# Minibinder substitutions against a SHOCT domain-containing protein

The target is a SHOCT domain-containing protein from Aetokthonos hydrillicola.

Target sequence: MLFGLIACGTLFGAIAYFRHFHKEKMRVQKRYKEIMDGSPASDCELMELIGSGQLSNDQIEEIFKLVSEDVGGLSL

Starting binder: SPYYKRNAKLLRLMAKRILRKLAAKGKADPKLVAKLRRSWARLKAAVDAADEDDPDDIAEVERLIQEFYDILMEILNN

Predicted structure:
Amino acid sequence: MLFGLIACGTLFGAIAYFRHFHKEKMRVQKRYKEIMDGSPASDCELMELIGSGQLSNDQIEEIFKLVSEDVGGLSL
Amino acid sequence: SPYYKRNAKLLRLMAKRILRKLAAKGKADPKLVAKLRRSWARLKAAVDAADEDDPDDIAEVERLIQEFYDILMEILNN
């Protein structure tokens, strides 16, 4: 589906699950904003954010642009 | 441009970046790298062949995107 989450993201349940989901979304959004502001991120962290299901398509596009700038010297 | 094409391209860029770093450290598991390359070949073919209005084609592309992502995470966690 999306990067790892939307088919699985149809999980709905108890109020505790909604609180966890919201908390995870806030954490991912905060980290995204920090990275866009110049904070360093490991490849593992970038992959986890990409696959989290918590980023919009526009936010994924901004990560794509960021990664594309880094890969400019790579021969493959 | 469909979102699945952009997402496949992003994952390929991440794969190039990750493999470059792991190869520099001598830590690239050749079995997993081969598995990743085969998965990319299937994903690329599915993306190129997909009719964006055919939900079965889109579902197959998304399945292959997930497969590629999972292999890449396996490489990172190895």

All structures and outcomes here are computed rather than measured, so real binding may differ.

## Trial 1: R17Y

The R17Y form of the binder is predicted to grip the target far less tightly. R17, on the first helix, forms salt bridges with the target's D43 and D70. Tyrosine has no positive charge to offer these acids, which may explain why no reliable binding arrangement emerges.

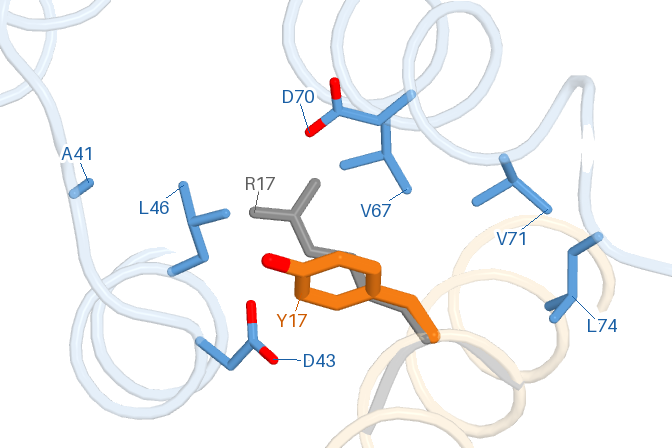
R17Y laid onto the earlier pose near target D43 and D70, with the old side chain gray, the new one orange and target residues blue. Only one of the repeated predictions is pictured each time, with dashes for its possible hydrogen bonds; the description keeps to bonds found in a majority of the models.

## Trial 2: K16L

If the binder undergoes K16L, its complex is expected to form less readily. The lysine rests against target L74, while leucine also reaches V71, S75 and L76. That wider contact does not explain the decline, so lysine's charge or flexibility may matter.

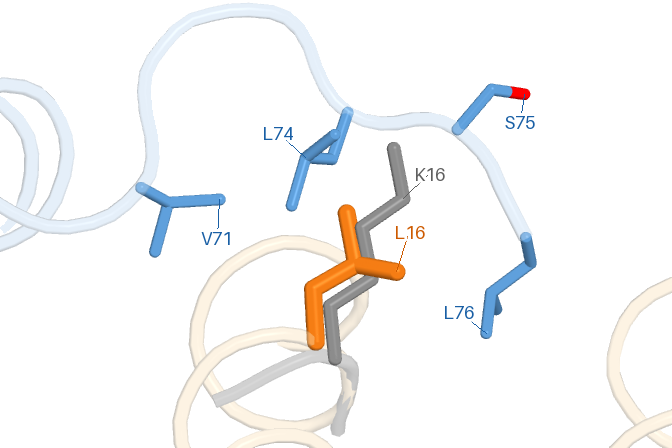
K16L beside target V71, L74, S75 and L76.

## Trial 3: L13A

L13A improves predicted binding, and this variant becomes the current lead. Leucine touches target F64, S68 and V71. Alanine keeps only F64, but the binder's L10 now reaches target I60. A smaller side chain may let the first helix settle more comfortably.

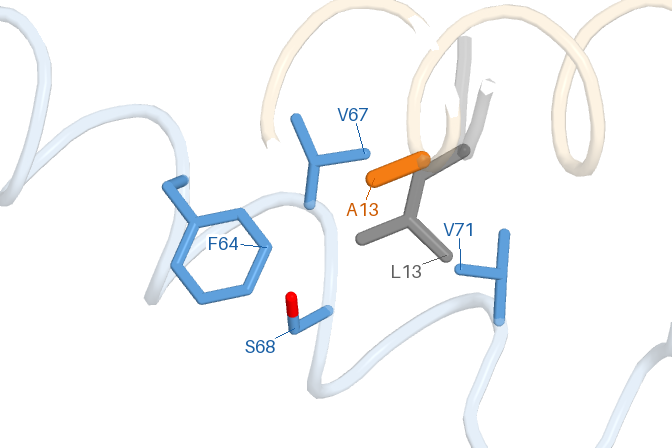
L13A beside target F64, S68 and V71.

## Trial 4: L11F/A13L/F68M/L76K

With L11F/A13L/F68M/L76K, the binder's modelled hold loosens sharply, leaving no dependable pose. In the lead, binder L11 and L76 both touch target M47, while binder F68 has no lasting target contact. The set adds bulk and charge around M47 and reverses the helpful L13A, so no single cause stands out.

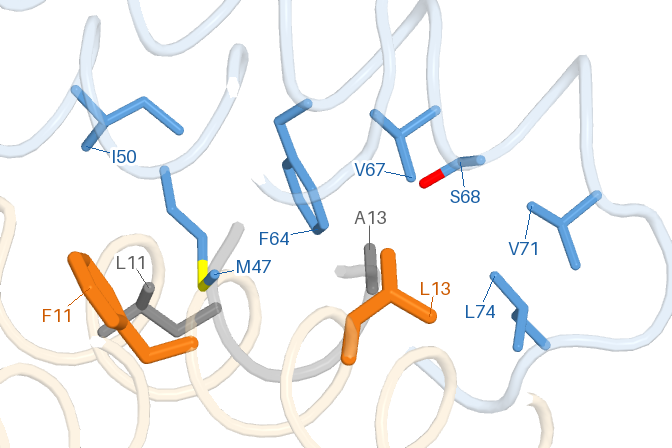
A13L and L11F near target M47, I50 and F64.

## Trial 5: L19P

After L19P, the binder is predicted to bind far more loosely, with no convincing placement. L19 makes no sustained target contact, but it belongs to the main binding helix. Proline cannot donate a backbone hydrogen bond and probably disrupts that helix.

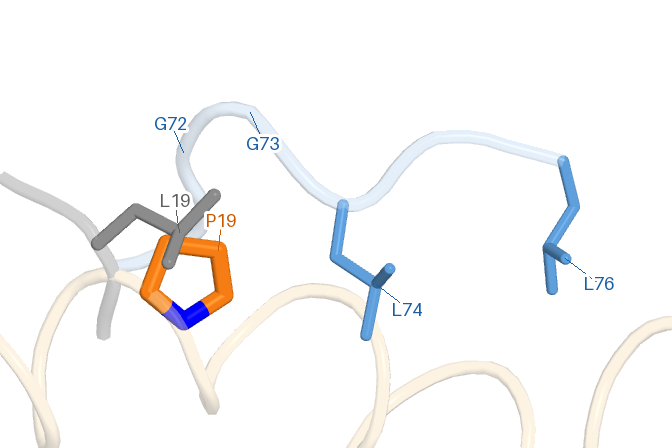
L19P with target G72, G73, L74 and L76.

## Trial 6: Y69R

Against the target, Y69R performs worse than the current lead in the prediction. Y69, on the third helix, hydrogen bonds to the backbone of target M47 and lies against M47 and G51. Arginine keeps the bond but loses G51, while binder Y3 gains contact with N57 and I60. A long, positive side chain may fit poorly here.

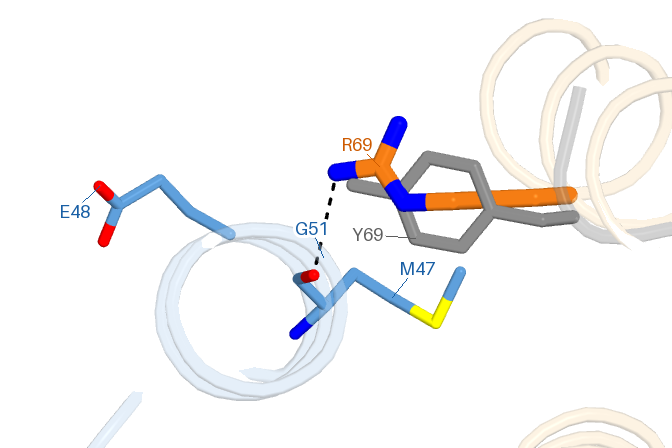
Y69R beside target M47, E48 and G51.

## Trial 7: K16S

The K16S form is expected to grip the target less tightly. In the current lead, K16 lies along target V71 and L74, whereas serine only grazes L74. Since leucine also falls short, this position may want lysine's combination of reach and charge.

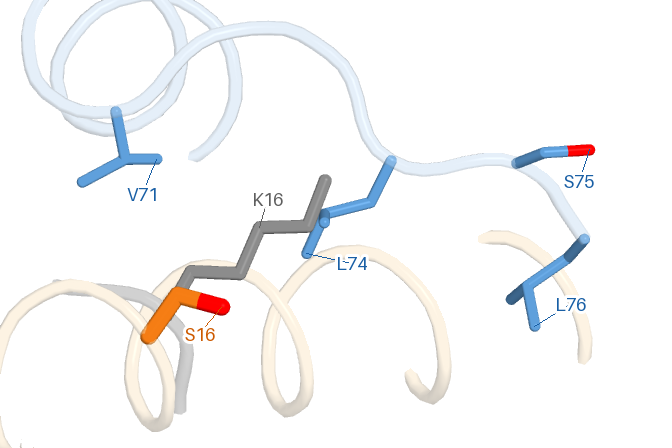
K16S near target V71 and L74.

## Trial 8: L10F

If the binder undergoes L10F, the modelled complex forms much less readily. L10 nestles among target I50, I60, I63 and F64, and phenylalanine keeps all but I60. Its rigid ring is hydrophobic but probably the wrong size or shape for this pocket.

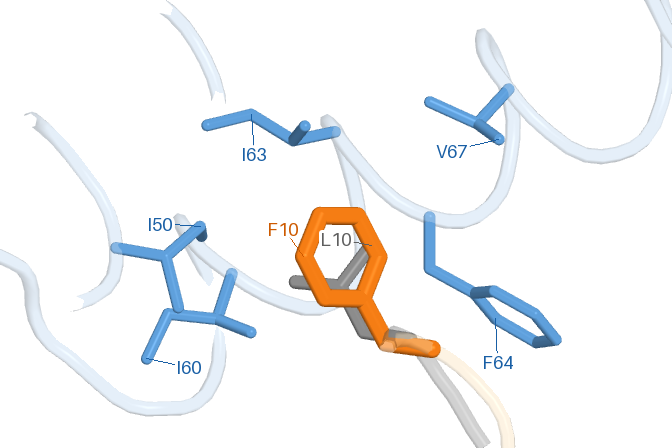
L10F among target I50, I60, I63 and F64.

## Trial 9: M14W/K16M/W40Y/Y69W

M14W/K16M/W40Y/Y69W greatly weakens predicted binding, and no credible complex emerges. The lead's M14 fits among target D43, L46, M47, I50 and V67, where tryptophan may be too bulky. However, the set also replaces K16, Y69 and the second helix's W40, which touches target L76, so the cause is unresolved.

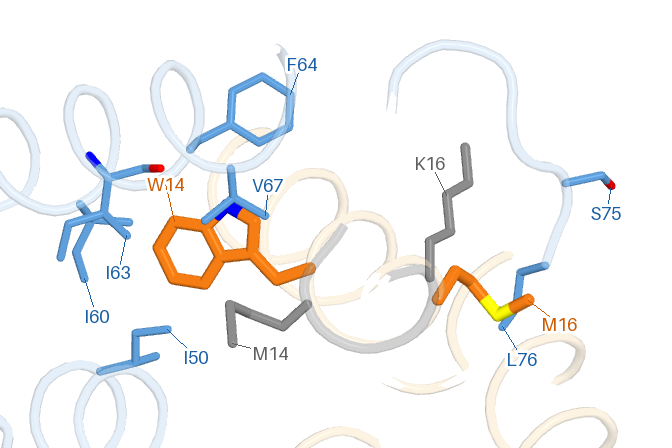
M14W and K16M laid onto the earlier pose, near target I50, V67 and L76.

## Trial 10: A13V/M14Y/K16Y/K21Y

With A13V/M14Y/K16Y/K21Y, the predicted hold loosens drastically, and the binder's placement becomes uncertain. Positions 13 and 14 gain bulk, K16 loses its charge, and K21 can no longer form its salt bridge with target D43. Any of these could contribute.

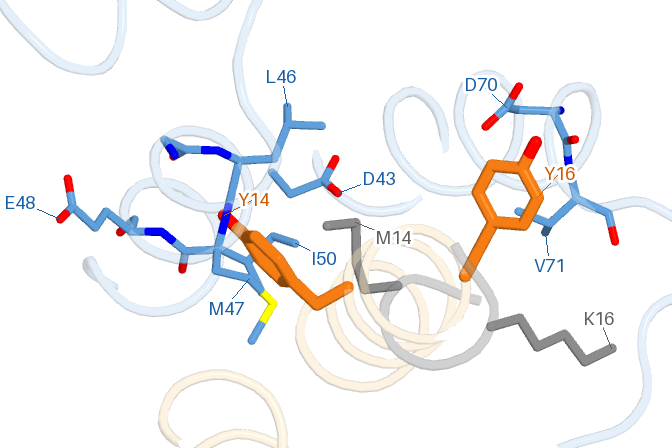
K16Y and M14Y laid onto the earlier pose, near target D43, M47 and V71.

## Trial 11: L10W/A15M/I18K/Y69I

After L10W/A15M/I18K/Y69I, the binder likely binds far more loosely, as the model finds no trustworthy pose. Tryptophan is a plausible culprit given L10F, though it is not tested alone. The set also replaces I18, which touches target D43, removes Y69's hydrogen-bonding group and enlarges the noncontacting A15.

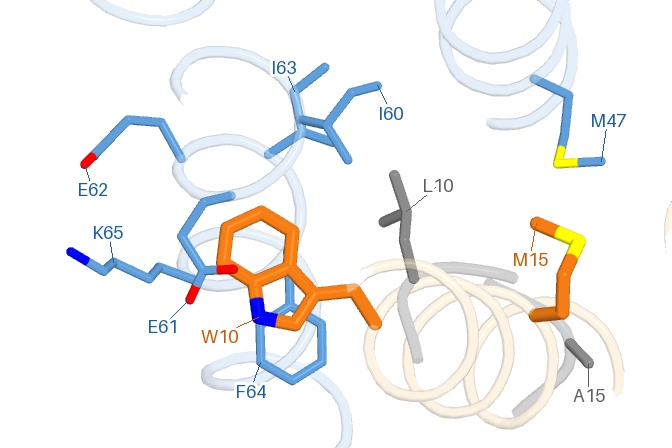
L10W and A15M laid onto the earlier pose, near target M47, I60 and F64.

## Trial 12: M73K

Against the target, M73K is computed to perform about on par with the current lead and is not kept. Lysine preserves methionine's contact with target M47 and adds a salt bridge to E48. Binder R6 and K9 also pair with target D58 and E61, yet these extra bridges bring no clear benefit.

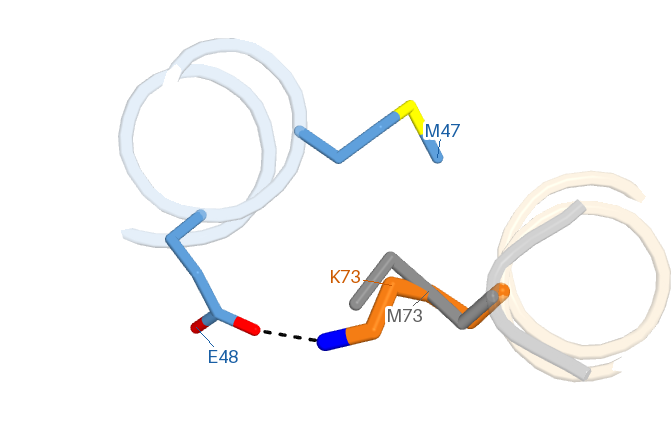
M73K beside target M47 and E48.

## Trial 13: Y3R

The Y3R form is predicted to grip more tightly and becomes the current lead. Tyrosine only brushes target N57. Arginine lies against N57 and I60 and hydrogen bonds to N57 and the backbone of L55. Binder R6 also bonds to N57's backbone, and K9 pairs with E61, suggesting a better seated helix tip.

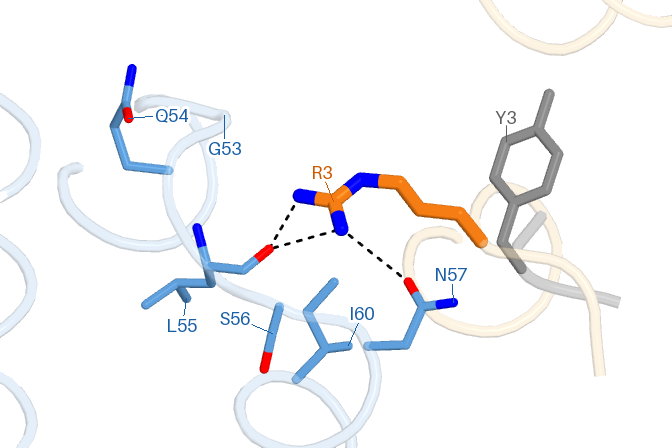
Y3R beside target L55, N57 and I60.

## Trial 14: R3F

If the binder undergoes R3F, its complex is expected to form less readily. Phenylalanine still touches target N57 and I60 but cannot make arginine's hydrogen bonds. Farther along, binder K16 and R17 lose touch with target L76 and V67. As with tyrosine, a ring seems less suitable here.

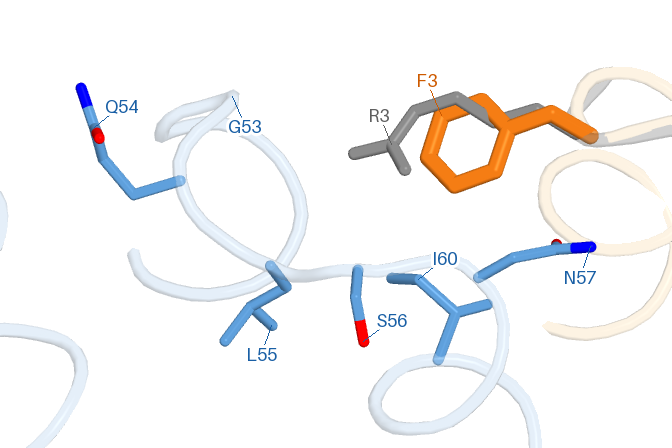
R3F near target L55, N57 and I60.

## Trial 15: R37K

R37K has essentially no effect on predicted binding and is not kept. R37, on the second helix, touches the target's terminal L76 and hydrogen bonds to its backbone. Lysine loses these contacts, suggesting that this attachment contributes little.

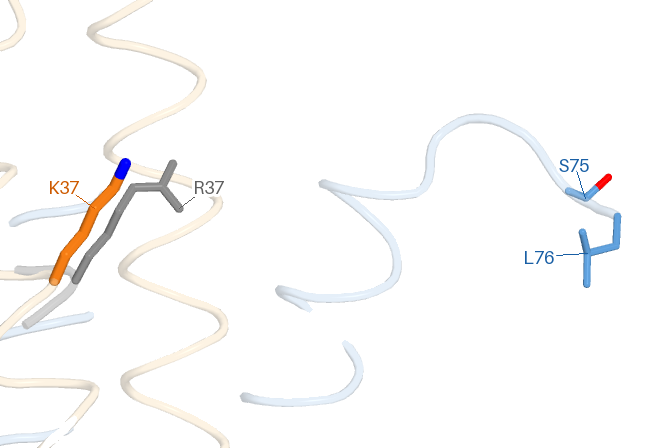
R37K near target S75 and L76.

## Trial 16: N7L/K9R/K21R/W40D

With N7L/K9R/K21R/W40D, the modelled hold tightens, and the whole set enters the current lead. L7 sets a hydrophobic side chain against target I60, which asparagine hardly reaches. R21 bridges to D70 as well as D43. R9 retains the E61 bridge and F64 contact, and D40 still touches target L76. The gain cannot be assigned to one substitution.

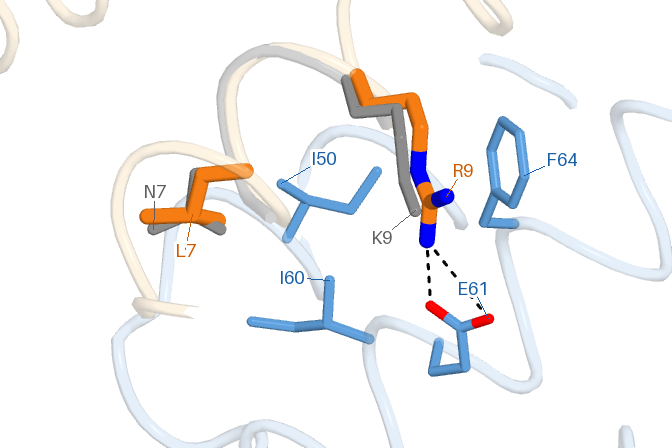
K9R and N7L beside target I60, E61 and F64.

## Trial 17: R3L

After R3L, the binder is predicted to bind about as before, so R3 stays. Leucine touches target N57 but gives up the hydrogen bonds to N57 and L55. New bonds to N57 from binder R6 and the backbone of S1 may compensate. Arginine's own bonds thus appear dispensable in this lead.

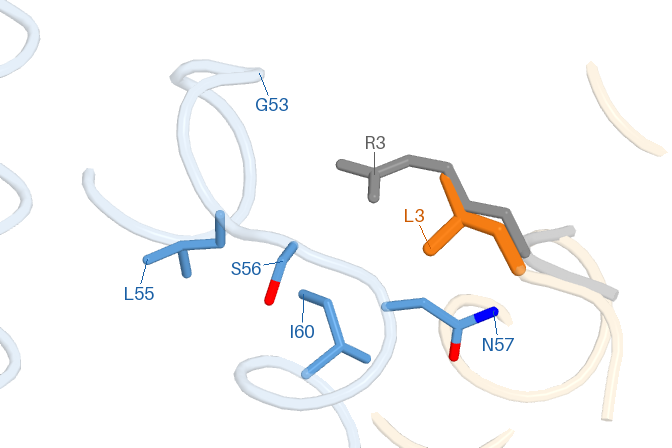
R3L near target L55 and N57.

## Trial 18: Y4L/K5G/K25A/E62D

Against the target, Y4L/K5G/K25A/E62D performs much like the current lead in the model and is not kept. None of these binder positions has a lasting target contact before or after, which probably explains the tolerance.

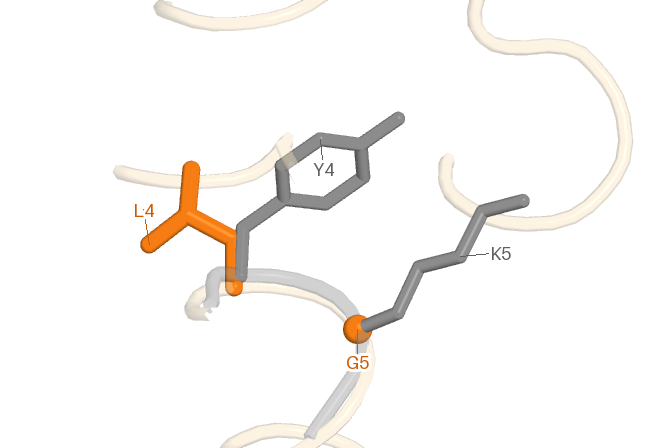
Y4L and K5G, with no target residue close enough to draw.

## Trial 19: Y69E

The Y69E form is expected to grip about as tightly, so Y69 stays. Glutamate still touches target M47 but loses G51 and the backbone hydrogen bond, while binder R6 gains a bridge to E61. Arginine kept that bond and fared worse in an earlier lead, a contrast the contacts do not explain.

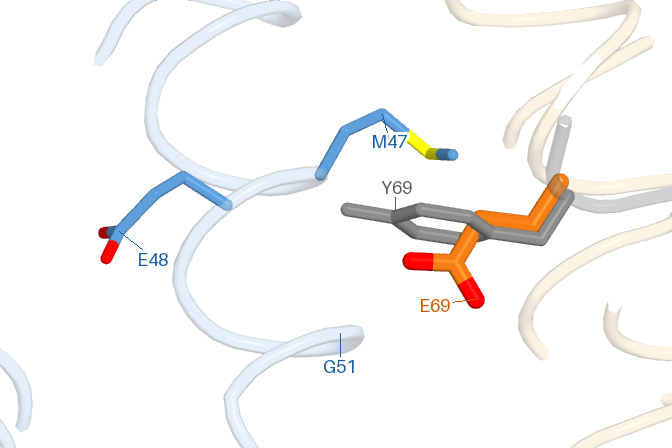
Y69E beside target M47, E48 and G51.

## The final design

The best design, from trial 16, carries Y3R/N7L/K9R/L13A/K21R/W40D. It has a confidently modelled interface and is predicted to bind far better than the starting binder.

Final binder: SPRYKRLARLLRAMAKRILRRLAAKGKADPKLVAKLRRSDARLKAAVDAADEDDPDDIAEVERLIQEFYDILMEILNN

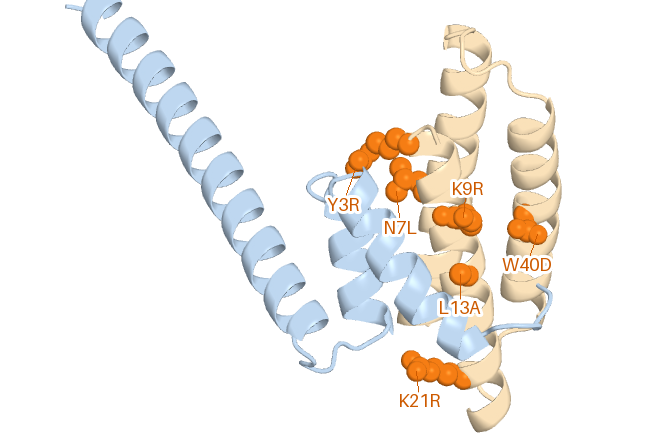
The final complex, with the target pale blue, the binder pale orange and side chains that differ from the start as orange spheres.

## What this target wants

The predictions favor an unbroken first helix with a hydrophobic face of moderate bulk. Binder L10 fills the pocket among target I50, I60, I63 and F64, flanked by L7, L11 and M14, and position 13 does better with alanine than leucine. Binder Y69, L72, M73 and L76 cover target M47, with some latitude at 69 and 73.

Around this core, the favored design places positive side chains opposite the target's acids: R17, R20 and R21 near D43 and D70, and R9 near E61. Lysine is preferred at 16, and arginine or leucine suits position 3.

The predictions argue against aromatic rings at 3, 10 and 17, proline at 19 and arginine at 69. Rings at 14 are suspect too, though they are tried only alongside other substitutions. Extra contacts or salt bridges alone do not guarantee better predicted binding.